Biochemist: How does a binder cover a greasy patch while accommodating the charges and exposed backbone around it? That is the problem on this putative ModE family transcriptional regulator from Hyphomicrobiales.

The target sequence is: MRLLEMIAEHGSIAAAGRALGMSYRRAWMLVEAMNTGFGRPVVEAQTGGRAGGGARLSDFGTDVVRRYRAIEAAAEAAAAPFLGRLGQVGDT

The starting minibinder is: SSSDLRRLAAALNALAQQAMEALRRGEDREVRLYFDLARIFVEDFGGDRSDFRRLFRRQIRRVGGDDDDVRRLLRMFDRFFRRNQ

The two are predicted to dock like this:
């Protein structure tokens, strides 16, 4: 999921890969694996219009990232009482 | 670690809740999206395909509710699981 966020931030798969310490080829292969796994594009290549930057999330890809992070946040909130049993709040 | 397992279980529980709500709305495409997300969460925590099936089915049953809805969601999941090798 971090790769998709970096693509959205940097506007290119190559730049996103560099931010994560992975080669362009590896980053591209991961994008293709995600597109295949979902059966729809999560990343689109820019085309003739304005794009210029190489890649961006599709509307679907943006929705996937948003939903993934919402679930991650909900899971963190739900797990927090158990994770903090030693050092967190200790409220009683 | 036990903290990672608690986080994964909580994520899968939330995903099963969302899938159940989407099922009740008749939003089958959204249900399948939550199945895909559940697979990715299990993979991100180092689980394999067998872990995905076992852990997520457990959470579907824990969400519970109407027995017919639970059976429908499990049938949709099992079909999804077989088709997404």
């Amino acid at each position: 999921m971090r790769l998709l966020e970096m693509i959205a931030e940097h506007g290119s798969i190559a730049a996103a890969g560099r931010a994560l310490g992975m080669s362009y080829r590896r980053a591209w292969m991961l994008v293709e694996a995600m597109n295949t796994g979902f059966g729809r594009p999560v990343v689109e290549a820019q085309t003739g219009g304005r794009a210029g930057g190489g890649a961006r999330l599709s509307d679907f890809g943006t929705d996937v990232v948003r939903r993934y992070r919402a679930i991650e946040a909900a899971a963190e909130a739900a797990a927090a009482p158990f994770l903090g049993r030693l050092g967190q709040v200790g409220d009683t | 670690s036990s903290s990672d397992l608690r986080r994964l279980a909580a994520a899968l529980n939330a995903l099963a809740q969302q899938a159940m709500e989407a099922l009740r709305r008749g939003e089958d495409r959204e249900v399948r999206l939550y199945f895909d997300l559940a697979r990715i969460f299990v993979e991100d925590f180092g689980g394999d395909r067998s872990d995905f099936r076992r852990l997520f089915r457990r959470q579907i049953r824990r969400v519970g509710g109407d027995d017919d809805d639970v059976r429908r969601l499990l049938r949709m999941f099992d079909r999804f699981f077989r088709r997404n090798q």

Structural biologist: The binder meets this site with its first two helices. All structures and affinity changes here come from computation, not experiment.

Biochemist: Take A11R in the binder's first helix, where Ala11 grazes target Ile71 and Ala75.

Structural biologist: Affinity is expected to stay about the same, so the starting design stands. Arg11 rests against Ala75, while binder Arg6 loses target Phe82. The gain and loss may cancel.

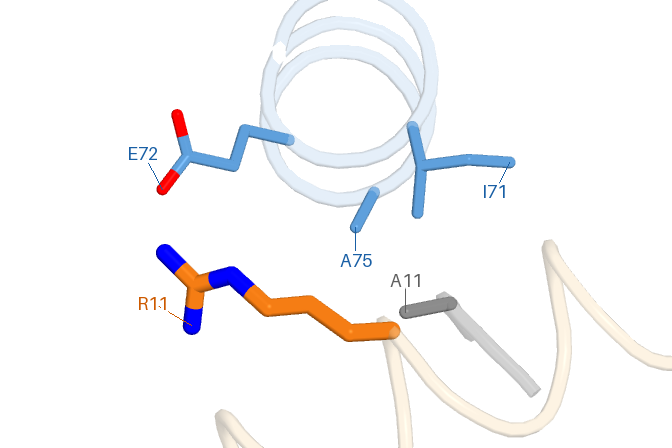
A11R beside target Ile71, Glu72 and Ala75, with the old side chain gray, the new one orange and target residues blue. Dashes in these pictures mark polar contacts in a single prediction; a bond that most other predictions lack is treated as absent in the text.

Biochemist: What about Q18K/F41L? Gln18 brushes target Ile71, and Phe41, on the second helix, lies against target Tyr68, Ile71 and Glu72.

Structural biologist: This mutant is expected to reduce affinity sharply. No reliable binding arrangement emerges. Losing the aromatic ring is a plausible cause, but the substitutions cannot be separated.

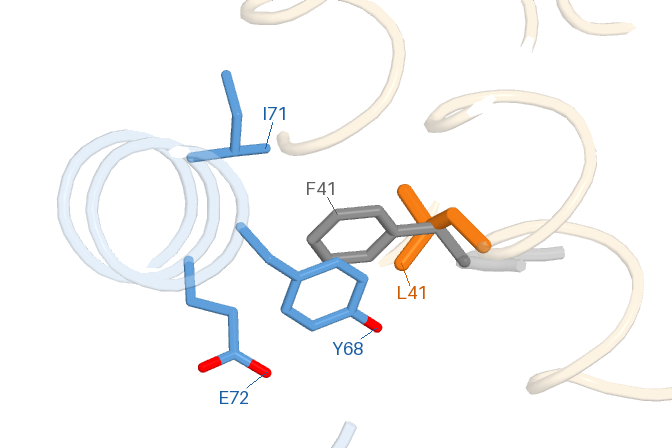
F41L with target Tyr68, Ile71 and Glu72.

Biochemist: And D36V? Asp36, in the second helix, sits against target Phe38.

Structural biologist: It is expected to enhance affinity greatly, and becomes the best design so far. Val36 covers target Gly37 and Phe38, and binder Ile40 gains target Met34, though binder Arg6 and Leu33 lose contacts. Valine probably spares the cost of stripping water from a carboxylate beside a nonpolar ring.

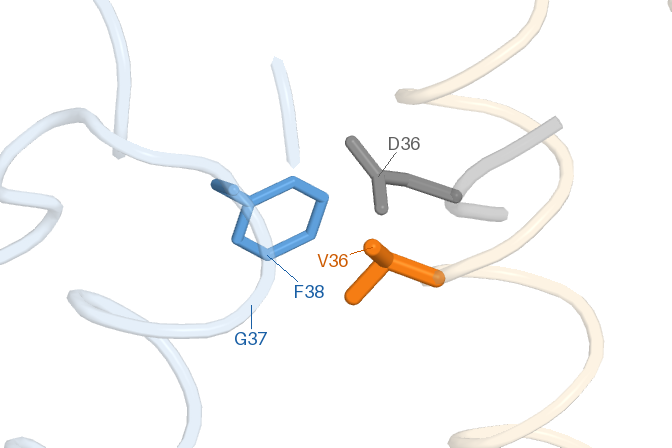
D36V with target Gly37 and Phe38.

Biochemist: Keeping Val36, what does F41I/F45Y do? Phe41 spans target Tyr68, Ile71 and Glu72, while Phe45 just reaches Tyr68.

Structural biologist: A large reduction in affinity is expected, with no dependable model of the complex. Isoleucine may be a poor replacement for the flat ring, though Tyr45 could contribute.

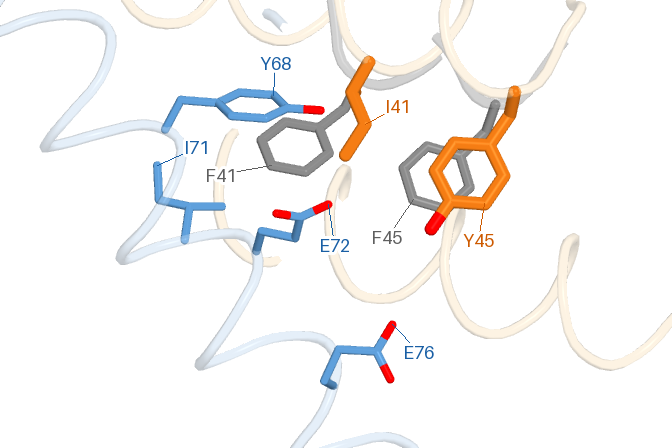
F41I/F45Y with target Tyr68, Ile71, Glu72 and Glu76.

Biochemist: How does A11I fare, given alanine's light contact with target Ile71 and Ala75?

Structural biologist: It is expected to reduce affinity. Ile11 presses on both, and hydrogen bonds to the target backbone appear elsewhere, but binder Arg7, Ala10 and Ala14 lose packing. A stiff, branched side chain may displace its neighbors where flexible arginine can bend aside.

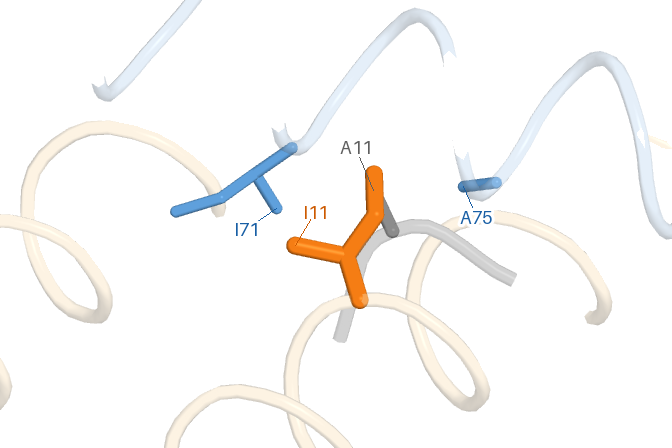
A11I with target Ile71 and Ala75.

Biochemist: Consider L15Y/N84S. Leu15, on the first helix, contacts target Ile71; Asn84, on the fourth, has no lasting target contact.

Structural biologist: Together they are expected to reduce affinity substantially. Tyr15 keeps Ile71, but binder Phe41 loses it, and binder Asp44 loses a hydrogen bond to target Met1. I suspect crowding by tyrosine, although its effect is not isolated.

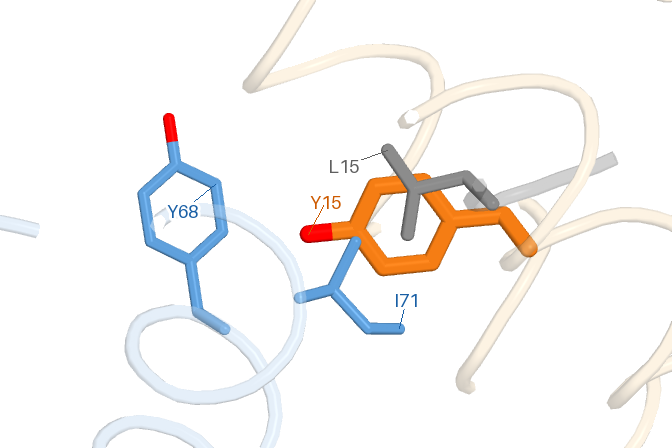
L15Y with target Tyr68 and Ile71.

Biochemist: What of D44N? Asp44 hydrogen-bonds to target Tyr68 and the Met1 backbone.

Structural biologist: Expected affinity is greatly reduced. Asn44 retains the Tyr68 bond but loses the one to Met1. A carboxylate probably suits the target's amino terminus better than a neutral amide does.

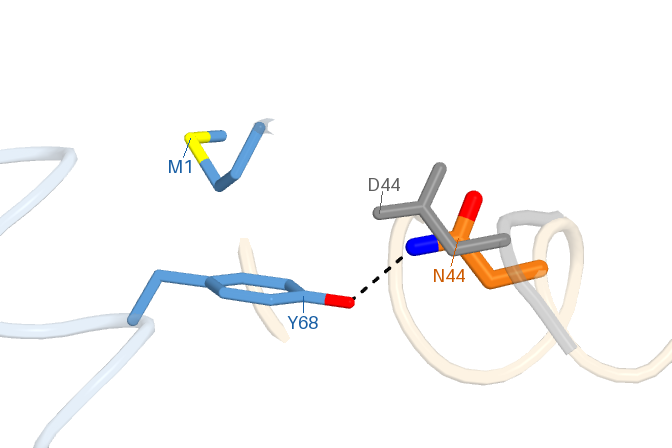
D44N with target Met1 and Tyr68.

Biochemist: Next is A11V/R29W. Ala11 skims target Ile71 and Ala75, and Arg29 lies near another positive charge, target Arg40.

Structural biologist: The pair is expected to reduce affinity severely. Without a trustworthy placement of the binder, contacts cannot explain why or tell us which substitution matters.

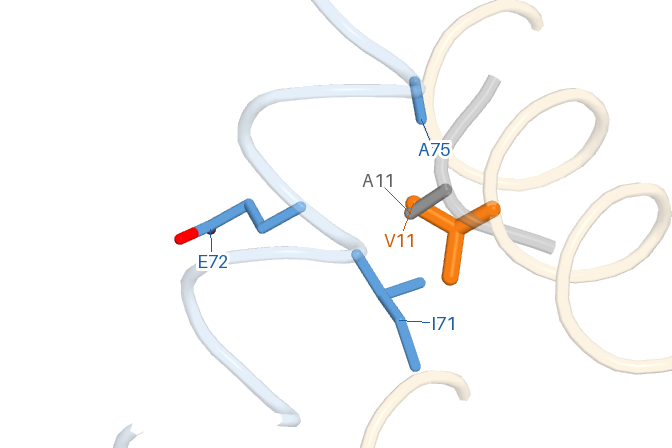
A11V with target Ile71, Glu72 and Ala75.

Biochemist: And L15R/F41A? Both original residues touch target Ile71, with Phe41 also meeting Tyr68 and Glu72.

Structural biologist: A steep reduction in affinity is expected, and the binding geometry is uncertain. Adding a charge and removing a ring plausibly dismantles the hydrophobic cover over Ile71.

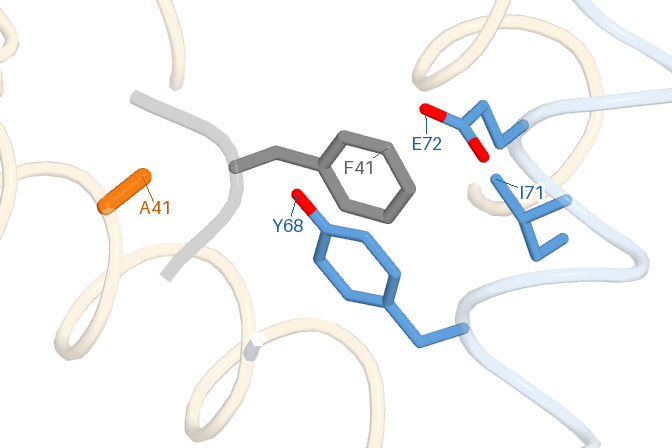
F41A, overlaid on the earlier design's pose, with target Tyr68, Ile71 and Glu72.

Biochemist: What happens with L15F alone, replacing the leucine against target Ile71?

Structural biologist: That is expected to reduce affinity markedly. Phe15 reaches target Tyr68 and Ile71, but binder Ala14 and Phe41 lose Ile71, and other contacts rearrange. As with tyrosine, the larger ring seems to compete with its neighbors for the same surface.

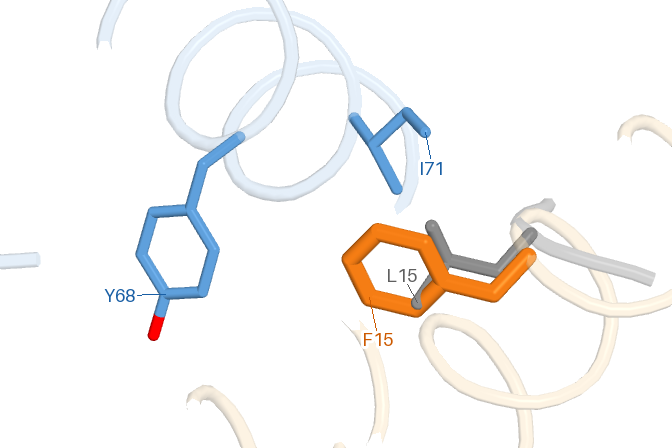
L15F with target Tyr68 and Ile71.

Biochemist: How about R6Y/F81A? Arg6, early in the first helix, grazes target Ala79; Phe81, in the fourth, has no consistent target partner.

Structural biologist: This mutant is expected to enhance affinity and is now the best design so far. Tyr6 lies against target Leu83, while binder Arg32 bonds to the target backbone at Thr36 and Gly37, and binder Arg39 at Ala33. The ring may extend the hydrophobic interface, but neither substitution can take sole credit.

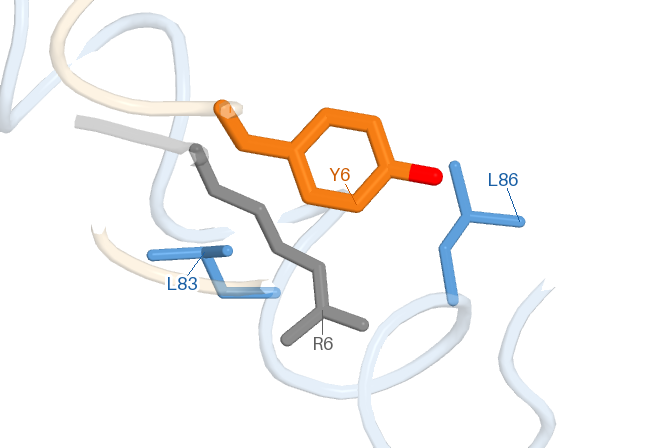
R6Y with target Leu83 and Leu86.

Biochemist: On that background, take A14V/L33E. Ala14 brushes target Ile71, and Leu33 rests on target Phe60 and Arg67.

Structural biologist: Enhanced affinity is expected, so both carry forward. Val14 settles against Ile71. Glu33 forms a salt bridge with Arg67 while touching target Phe38 and Phe60, although binder Tyr34 loses its hydrogen bond to Arg67. Snugger packing, charge pairing or both could be responsible.

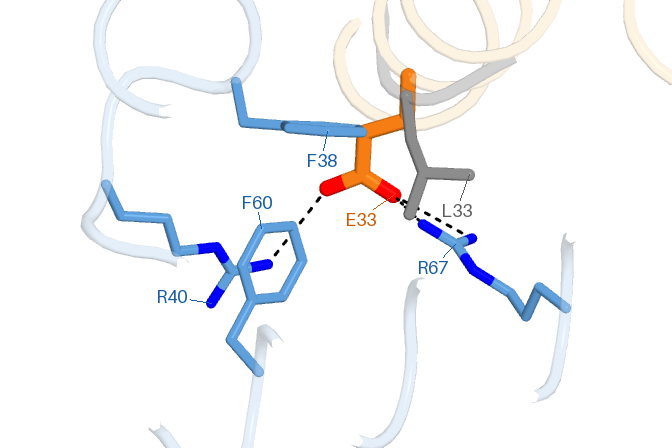
L33E with target Phe38, Arg40, Phe60 and Arg67.

Biochemist: What does E43Q do? Glu43, on the second helix, makes no persistent target contact.

Structural biologist: Expected affinity is essentially unchanged, so Glu43 stays. Gln43 only skims target Leu30, probably too lightly to matter.

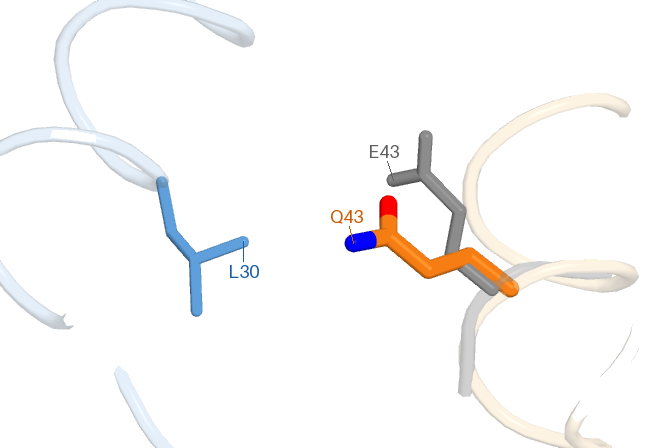
E43Q with target Leu30.

Biochemist: And V36R, where valine covers target Gly37 and Phe38?

Structural biologist: Arginine is expected to reduce affinity heavily. It touches the same residues, but binder Glu33, Arg39 and Ile40 lose target Phe38, Ala33 and Met34, respectively. Taken with aspartate, this suggests that the spot prefers a compact nonpolar group to either charge.

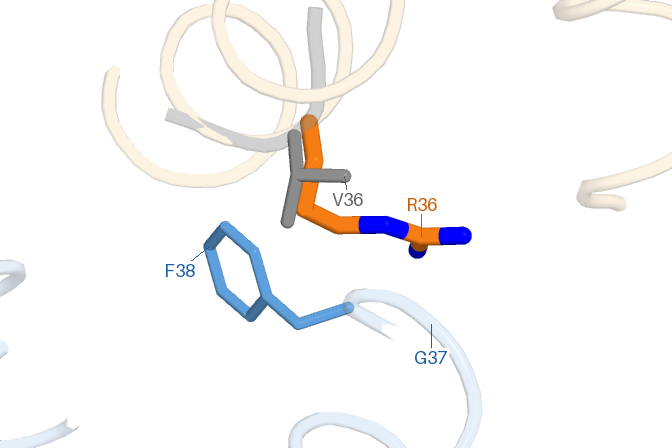
V36R with target Gly37 and Phe38.

Biochemist: Consider A11F/F41Y. Ala11 lightly meets target Ile71 and Ala75, while Phe41 sits on target Tyr68, Ile71 and Glu72.

Structural biologist: They are expected to reduce affinity greatly. The binder shifts: Phe11 spreads across all those residues and Tyr41 keeps only Tyr68, which binder Leu37, Ile40 and Asp44 lose. The new ring may intrude on the space position 41 normally fills, though the added hydroxyl could also interfere.

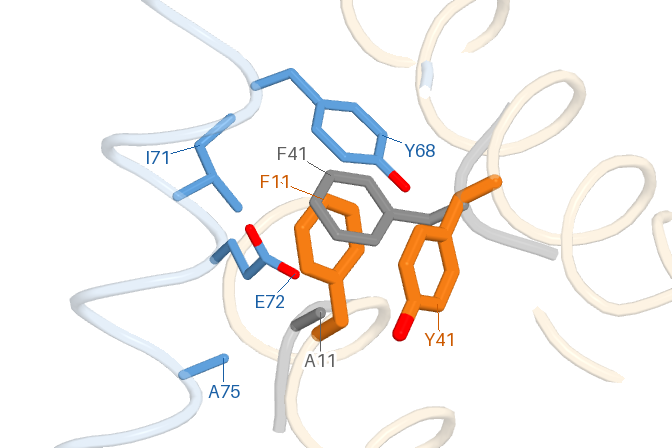
A11F/F41Y with target Tyr68, Ile71, Glu72 and Ala75.

Biochemist: What about Y34R/I40F? Tyr34 now lacks a stable target contact, and Ile40 nestles among target Met1, Met34, Phe38 and Tyr68.

Structural biologist: A major reduction in affinity is expected. Arg34 approaches positively charged target Arg67, Phe40 loses Tyr68, and binder Arg39 loses its bond to the target backbone. Repulsion and poor fit are both plausible.

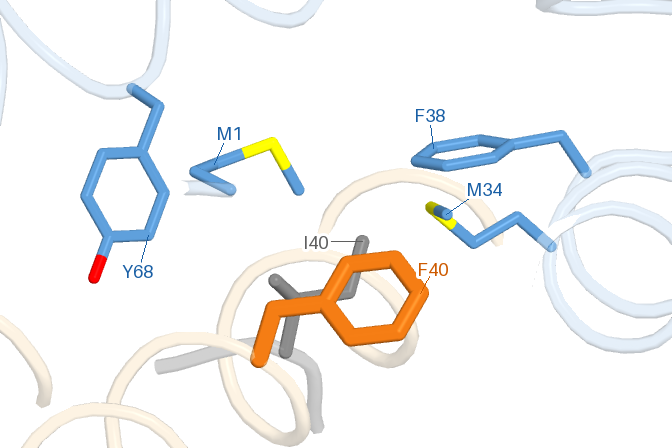
I40F with target Met1, Met34, Phe38 and Tyr68.

Biochemist: Which design ranks highest overall?

Structural biologist: The one carrying R6Y/A14V/L33E/D36V/F81A, a combination expected to enhance affinity greatly over the start, with a confidently modelled interface.

Its sequence is: SSSDLYRLAAALNVLAQQAMEALRRGEDREVREYFVLARIFVEDFGGDRSDFRRLFRRQIRRVGGDDDDVRRLLRMFDRFARRNQ

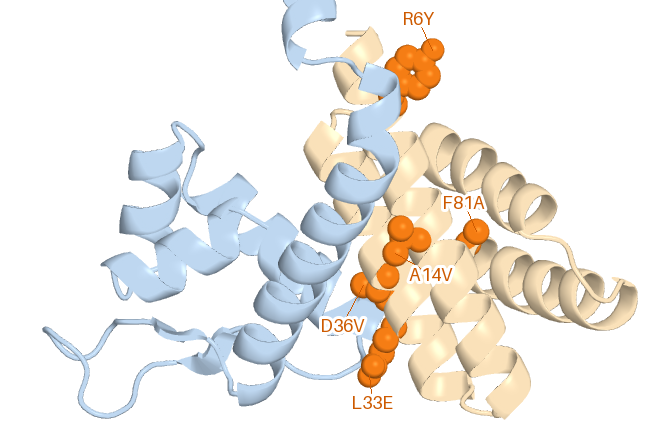
The final complex, with the target pale blue, the binder pale orange and side chains that differ from the start as orange spheres.

Biochemist: So what does this target want from a binder?

Structural biologist: The predictions favor a closely fitted hydrophobic center: binder Val36, Leu37 and Ile40 around target Phe38, Phe41 across target Tyr68 and Ile71, and Val14 and Leu15 against that same isoleucine. At the edges, they favor binder Asp44 bonding to target Met1 and Tyr68. The best design also pairs binder Glu33 and Arg7 with target Arg67 and Glu76, and lays Tyr6 on target Leu83, though those contributions are not isolated.

They disfavor charge at binder position 36, an amide at 44, and aromatic rings at 15 or isoleucine at 11. Every mutant replacing Phe41 also fares poorly, always alongside another substitution. In these models, a larger side chain is a poor bargain when it pushes its neighbors off the target.